# Designing a minibinder against a Segatella copri DUF3791 protein

The binder covered a mostly helical face of a DUF3791 domain-containing protein from Segatella copri, where aliphatic side chains and tyrosines lay between charged and polar edges. The starting design, a 94-residue minibinder, met this surface with its first and third helices. All structures here were modelled, and every verdict on binding was computed from them rather than measured.

Target sequence: MKQGNNRIQLPLEEIKLAFAASCVEGAARKLGVPYIEIYERMRKVDLINKFILPHYDTLHTESREYLIEDVIECLTNWEKKDR

Starting binder: SEEEELAKEAEEMEEAVKERAEELAKISPEAAEKAAQLMAYYENERGYFEDKINNETDPEKRLQLYELYIFVLLQIDVKLDAYINKYEKEIAAQ

The two are predicted to dock like this:
Amino acid sequence: MKQGNNRIQLPLEEIKLAFAASCVEGAARKLGVPYIEIYERMRKVDLINKFILPHYDTLHTESREYLIEDVIECLTNWEKKDR
Amino acid sequence: SEEEELAKEAEEMEEAVKERAEELAKISPEAAEKAAQLMAYYENERGYFEDKINNETDPEKRLQLYELYIFVLLQIDVKLDAYINKYEKEIAAQ
């Protein structure tokens, strides 16, 4: 029953983090590559912290198919800029 | 084999988790406490999946266990990264 710092947000924070991990899985599955490969590509451009988590409110309402297409498109576009 | 490939992927994710936890622990005493909590959770999950995989005789189910384990490791590392960003932001705001 003890209330921690803004812990009312804890279930949503955990949901967003699980959502981000599911995006990694979905992208890996669609591209046919290992999870670690996609995850390392996303870390290199900081996709999770700068795209997926900030846009959770919009992204989580998309169909699974469109979501994964958006994630892959964003990853690919950000990798081109990071060259 | 596919199982060997998944096991290698899991090992790489385990190394990433350990490196991220070490990074988190350097930020502040509060961040170090959070890193220790997440590492304890990681070690518990590692032990659980090691036991389940070692006792599973169906090769297809073992692959599923590896994939689930890798997904758990991903969630842990995503949390580690989020806490790094949180505590770095808190230090910068001081």

Each mutant was made from the incumbent, the best design up to that point, and compared with it. All changes were in the binder.

## Helix 1 and the flanks of helix 3

M13D + F71Y was predicted to weaken binding, and the mutant had no reliable pose. In the starting design, M13 on helix 1 had rested on target I36 and Y39, and F71 on helix 3 had covered target A21 and S22. Putting a carboxylate against nonpolar surface was a plausible cost, though it could not be separated from the effect of the new tyrosine hydroxyl.

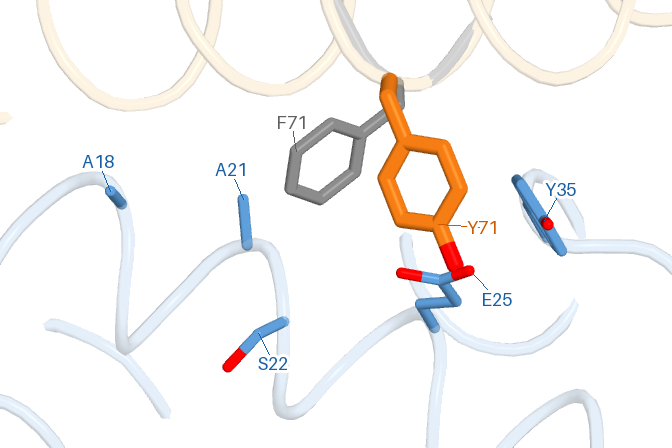
F71Y overlaid on the earlier pose near target A21, S22, E25 and Y35, with the old side chain gray, the new one orange and target residues blue. Dashes in these pictures mark polar contacts in a single prediction; the text counts only contacts that most of the models share.

E12A left computed binding essentially unchanged, so the starting design stayed. Both glutamate and alanine at this helix 1 position only grazed target I36, suggesting that the acid had contributed little.

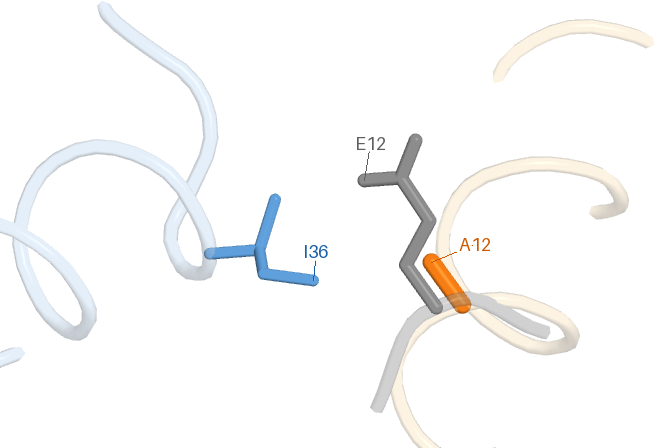
E12A beside target I36.

With E12R + K79R, computed binding went up, and this mutant became the incumbent. R12 lay against target I36 and formed a salt bridge with target E40, as suits a long side chain with a positive tip. On helix 3, R79 preserved the lysine's salt bridge to target E14 and its packing on L17. Binder Y83 and K86 also picked up polar contacts with target E14 and E13, respectively. Neither arginine was tested alone.

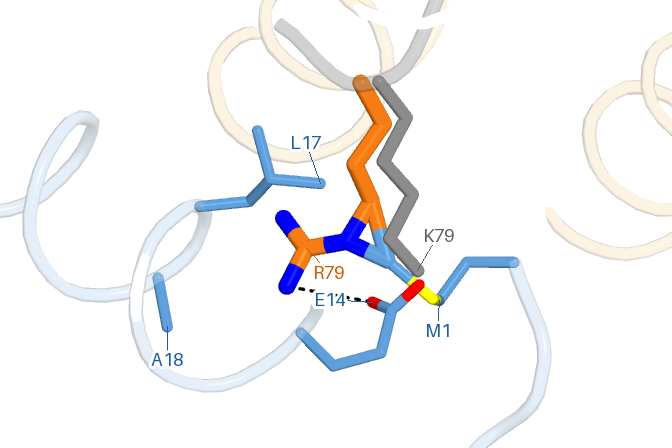
K79R with target E14, L17 and A18.

I70T + R79N was expected to be a far weaker binder and could not be placed on the target with confidence. I70 had packed against target Y35, while R79 had spanned target L17 and E14. Both replacements were shorter and polar, and asparagine could not form a salt bridge, so either change may have removed needed support.

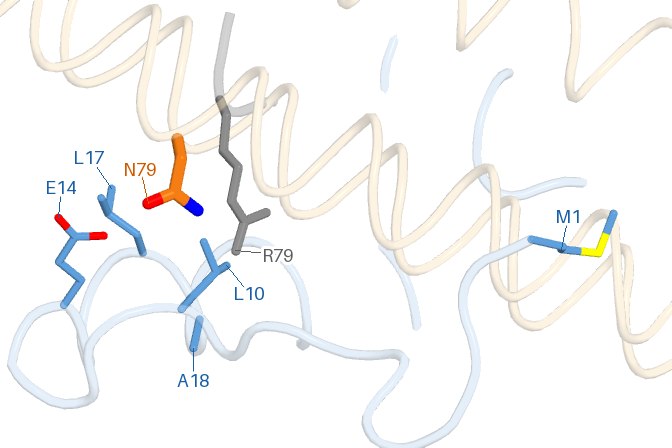
R79N near target L10, E14 and L17.

## The middle of helix 3

D77L sent computed binding sharply up and was carried forward. The aspartate had packed on target Y39 and hydrogen-bonded to it; leucine kept the packing without those bonds. Binder D81 now hydrogen-bonded to Y39 and no longer sat close to the like charge of target D46, while binder E23 gained a salt bridge to target R43. A nonpolar side chain probably suited the tyrosine ring better than a partly buried charge did.

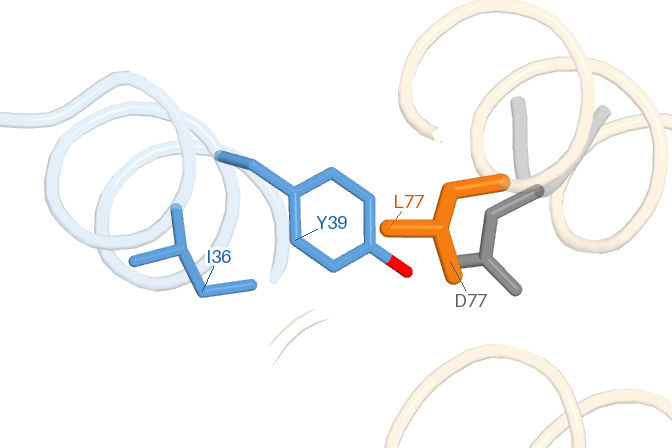
D77L next to target I36 and Y39.

L77T + I84L was predicted to weaken binding and was dropped. Threonine still touched target Y39 but had less nonpolar surface to offer, the likeliest explanation. Position 84 went from having no consistent contact to brushing target R43.

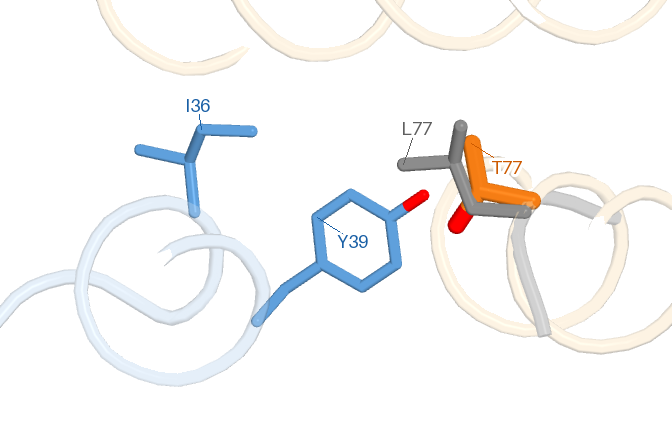
L77T next to target I36 and Y39.

For L74E + L77E, computed binding fell steeply and no dependable pose emerged. L74 had sat among target A21, V24 and Y39, with L77 also on Y39. Carboxylates in this hydrophobic patch would probably have had to shed water with little in return.

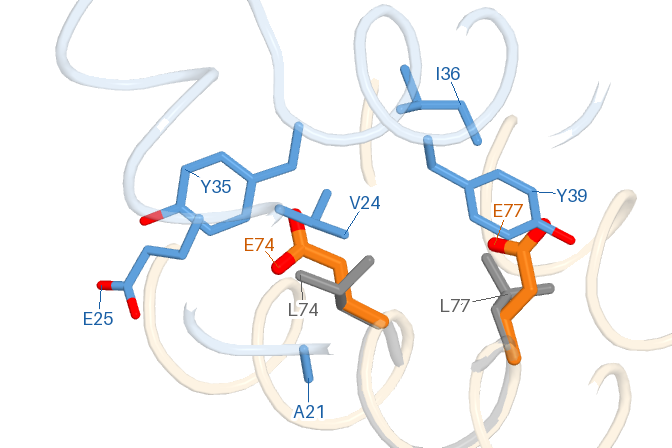
L74E + L77E superimposed on the earlier pose, with target A21, V24, Y35 and Y39.

L74R + N85I was likewise expected to be a much weaker binder, with its placement unresolved. Arginine brought a bulky positive group to the leucine's site on target A21, V24 and Y39, suggesting that this patch suited neither sign of charge. However, N85 had packed on target N49, and its replacement may also have mattered.

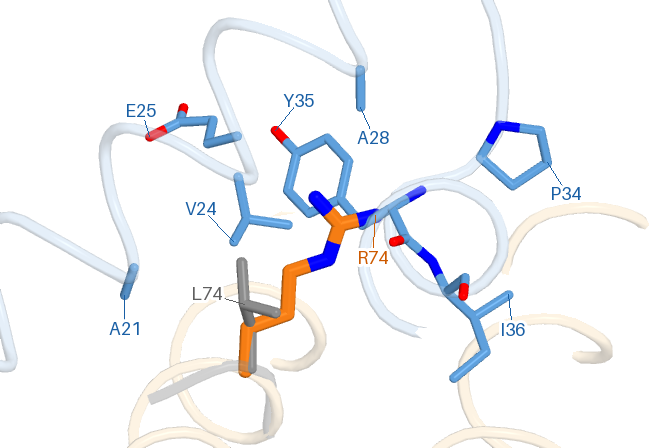
L74R superimposed on the earlier pose, with target A21, V24, E25 and Y35.

L77F was predicted to weaken binding greatly, leaving leucine in the incumbent. The ring kept contact with target Y39 and reached I36, but binder E23 lost its salt bridge to target R43 and binder N85 came away from target N49. Although packing was gained elsewhere, the larger residue may have shifted the way the helices sat. Hydrophobicity alone was apparently not enough.

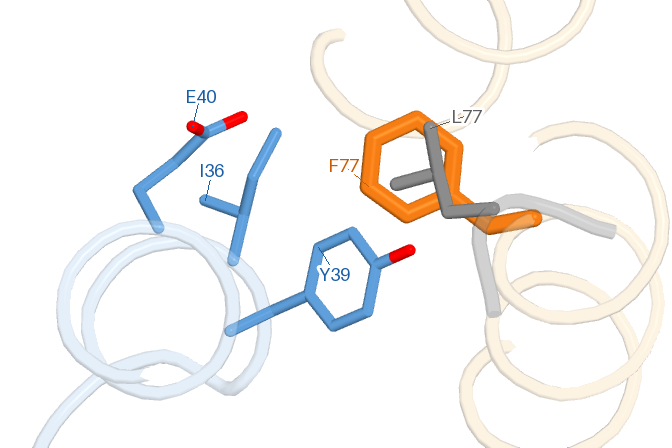
L77F among target I36, Y39 and E40.

## The ends of the contact surface

F71W + A82V was expected to be a stronger binder and took over as incumbent. F71 had been lying on target A21 and E25, and the broader indole covered S22 as well. Further along helix 3, A82 had only skimmed target L17 and N49, whereas valine packed on L17 and L53. Binder L74 also reached target Y35, though the salt bridge from binder R12 to target E40 disappeared. Fuller packing at both positions could have explained the gain.

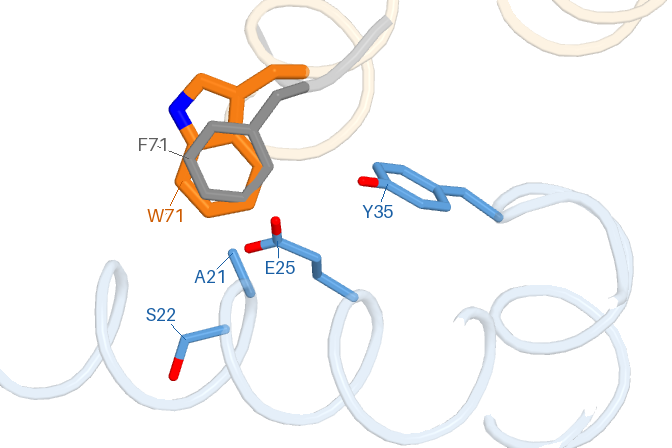
F71W over target A21, S22, E25 and Y35.

E9Q made no appreciable difference to computed binding and was not adopted. Like glutamate, glutamine at this helix 1 position packed on target P34 and I36 and hydrogen-bonded to the backbone of Y35 and I36. The ability to accept those bonds seemed to matter more than the charge.

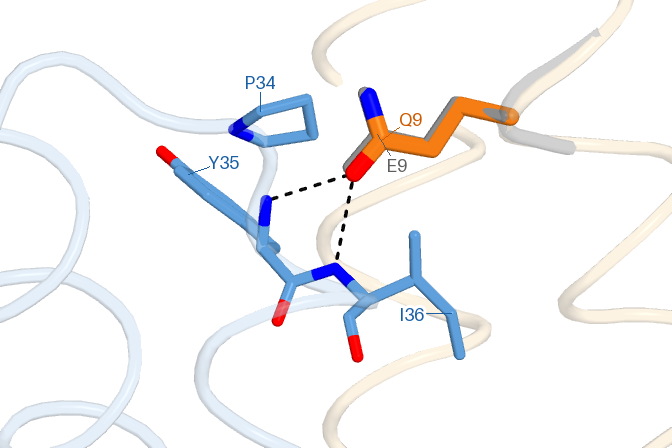
E9Q beside target P34, Y35 and I36.

Computed binding went down with R79L + A93E, which was set aside. Leucine packed on target L10 and L17 but gave up the salt bridge to E14, and binder L74 and V82 lost target Y35 and L53, respectively. Position 93 had no lasting contact in either form, which pointed to the loss of arginine as the more likely cause.

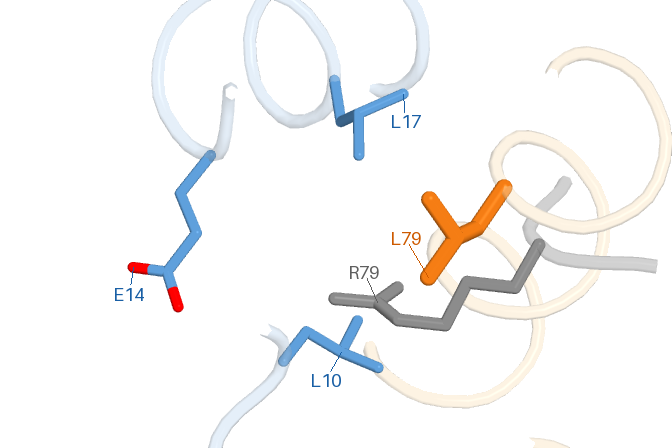
R79L with target L10, E14 and L17.

I70V + V82L was predicted to be a far weaker binder, so the incumbent stood. V70 still met target Y35, and L82 still met target L17 and L53. These unchanged partners did not explain the size of the drop.

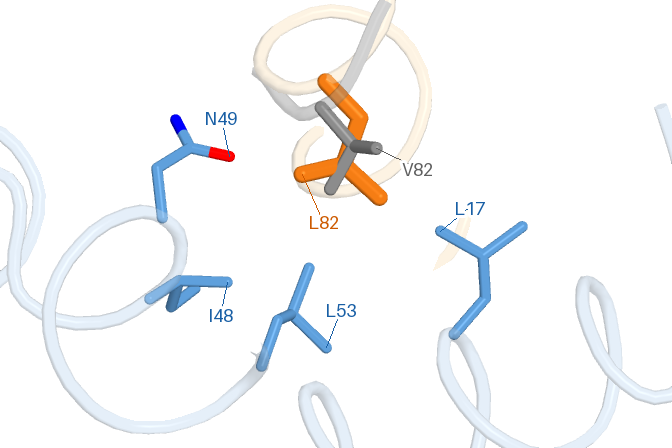
V82L among target L17, I48, N49 and L53.

E9K + L74Y also drove computed binding far down, with no trustworthy pose. Lysine could not accept the backbone hydrogen bonds that E9 had made with target Y35 and I36. Tyrosine added bulk and a hydroxyl where L74 had fitted against target A21, V24 and Y35. Either could have been responsible.

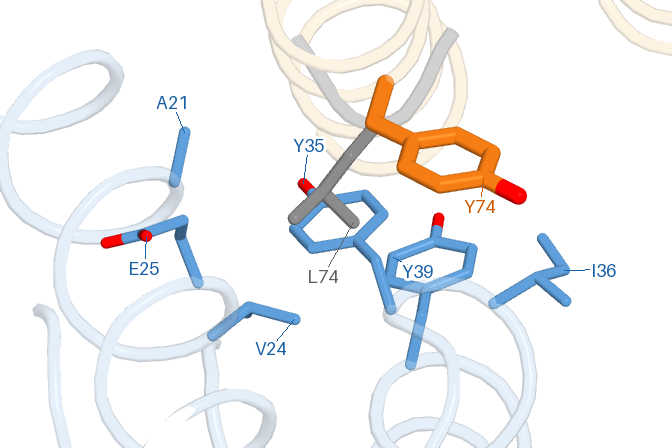
L74Y overlaid on the earlier pose, with target A21, V24, Y35 and Y39.

R12E + V82A, which restored starting residues, was predicted to weaken binding and was not kept. E12 made only glancing contact with target I36, where arginine had packed. A82 lost target L53 and barely reached L17 and N49. Thinner packing at both ends was a reasonable explanation.

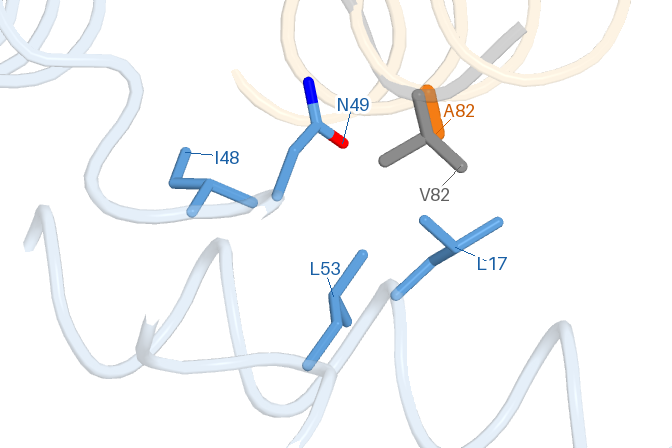
V82A among target L17, I48, N49 and L53.

Q75M + V82A held computed binding about level, and the incumbent remained. On helix 3, Q75 had hardly reached target A18 and A21, while methionine packed on both and on L17. A82 again withdrew from target L53, and neighbouring binder residues rearranged their contacts. The methionine may have offset the smaller alanine, but neither change was tested alone.

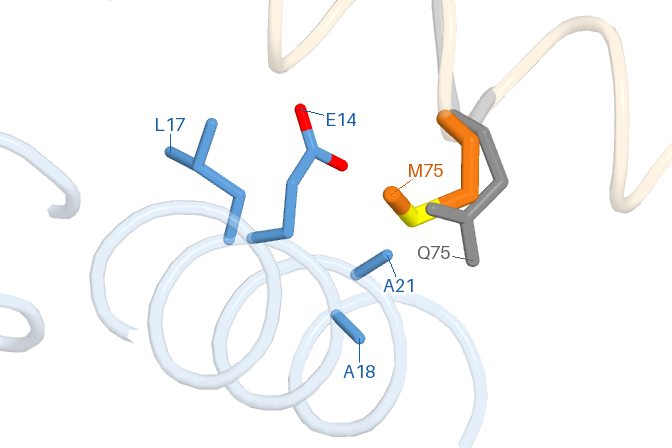
Q75M near target E14, L17, A18 and A21.

## Around target Y39 and R43

R20L + D81N was predicted to strengthen binding and became the incumbent. R20 on helix 1 had placed its positive charge beside target R43; leucine removed that pairing and packed on both R43 and Y39. On helix 3, N81 kept the aspartate's packing on those residues and a hydrogen bond to target N49, but not the bond to Y39. Binder R12 regained its salt bridge to target E40, and the backbone of binder L77 hydrogen-bonded to Y39. Relief of repulsion probably helped, though the changes were only assessed together.

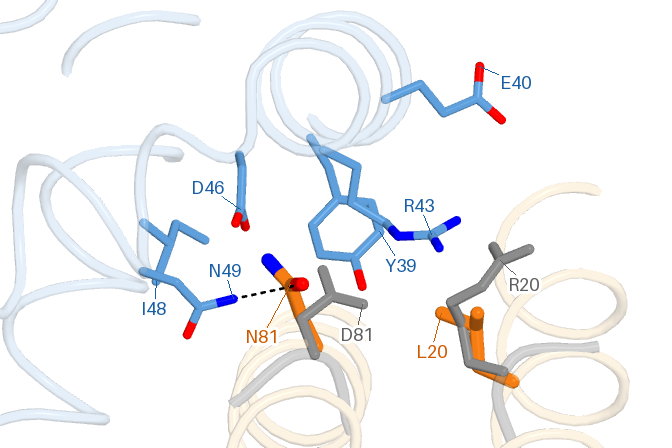
R20L + D81N with target Y39, R43, D46 and N49.

W71F + L74F was expected to be a much weaker binder and was discarded. F71 retained target E25 and touched Y35 but left A21 and S22. F74 met the same target residues as leucine (A21, V24, Y35 and Y39), while binder N81 lost its hydrogen bond to target N49. A rigid ring at 74 may have fitted poorly, compounded by the loss of the indole's coverage.

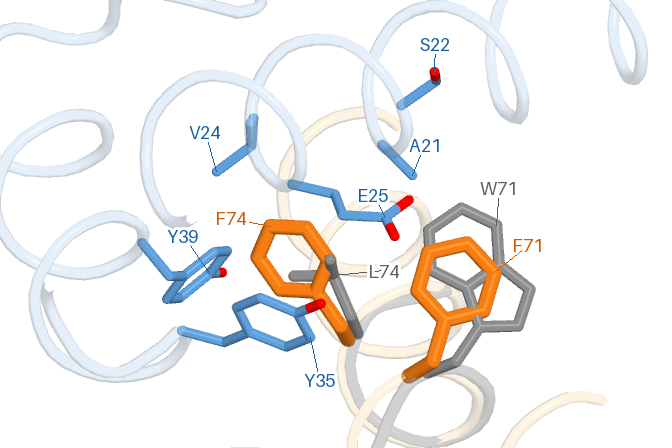
W71F + L74F against target A21, S22, V24, E25, Y35 and Y39.

## The interface as a whole

The best design carried E12R + R20L + F71W + D77L + K79R + D81N + A82V. Its modelled interface was confident, and it was expected to be a far stronger binder than the starting design.

Final binder: SEEEELAKEAERMEEAVKELAEELAKISPEAAEKAAQLMAYYENERGYFEDKINNETDPEKRLQLYELYIWVLLQILVRLNVYINKYEKEIAAQ

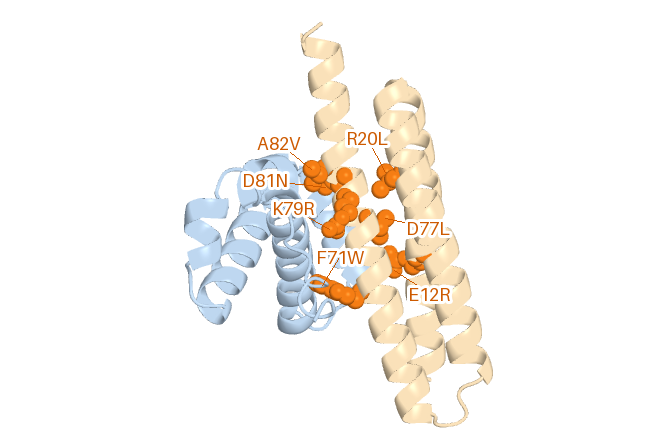
The final complex, with the target pale blue, the binder pale orange and side chains that differ from the start as orange spheres.

The predictions favored a closely fitted aliphatic core on target A21, V24, Y35, Y39 and I48, supplied by binder I70, L74, L77 and V78. Leucine at 77 had the clearest support, beating both aspartate and phenylalanine in single changes. Around this core, the favored combinations had tryptophan at 71 over target A21, S22 and E25, valine at 82 against target L17 and L53, and leucine at 20 on target Y39 and R43.

At the edges, the models favored a hydrogen-bond acceptor, glutamate or glutamine, at binder position 9 for the backbone of target Y35 and I36. They also favored long positive side chains at 12 and 79 facing target E40 and E14, and asparagine at 81 for target N49. The features to avoid, judging mostly from paired changes, were charges or aromatic rings at 74 and 77, an acid at 13, smaller residues at 70, leucine at 82, loss of the positive charge at 79, and a like charge beside target R43.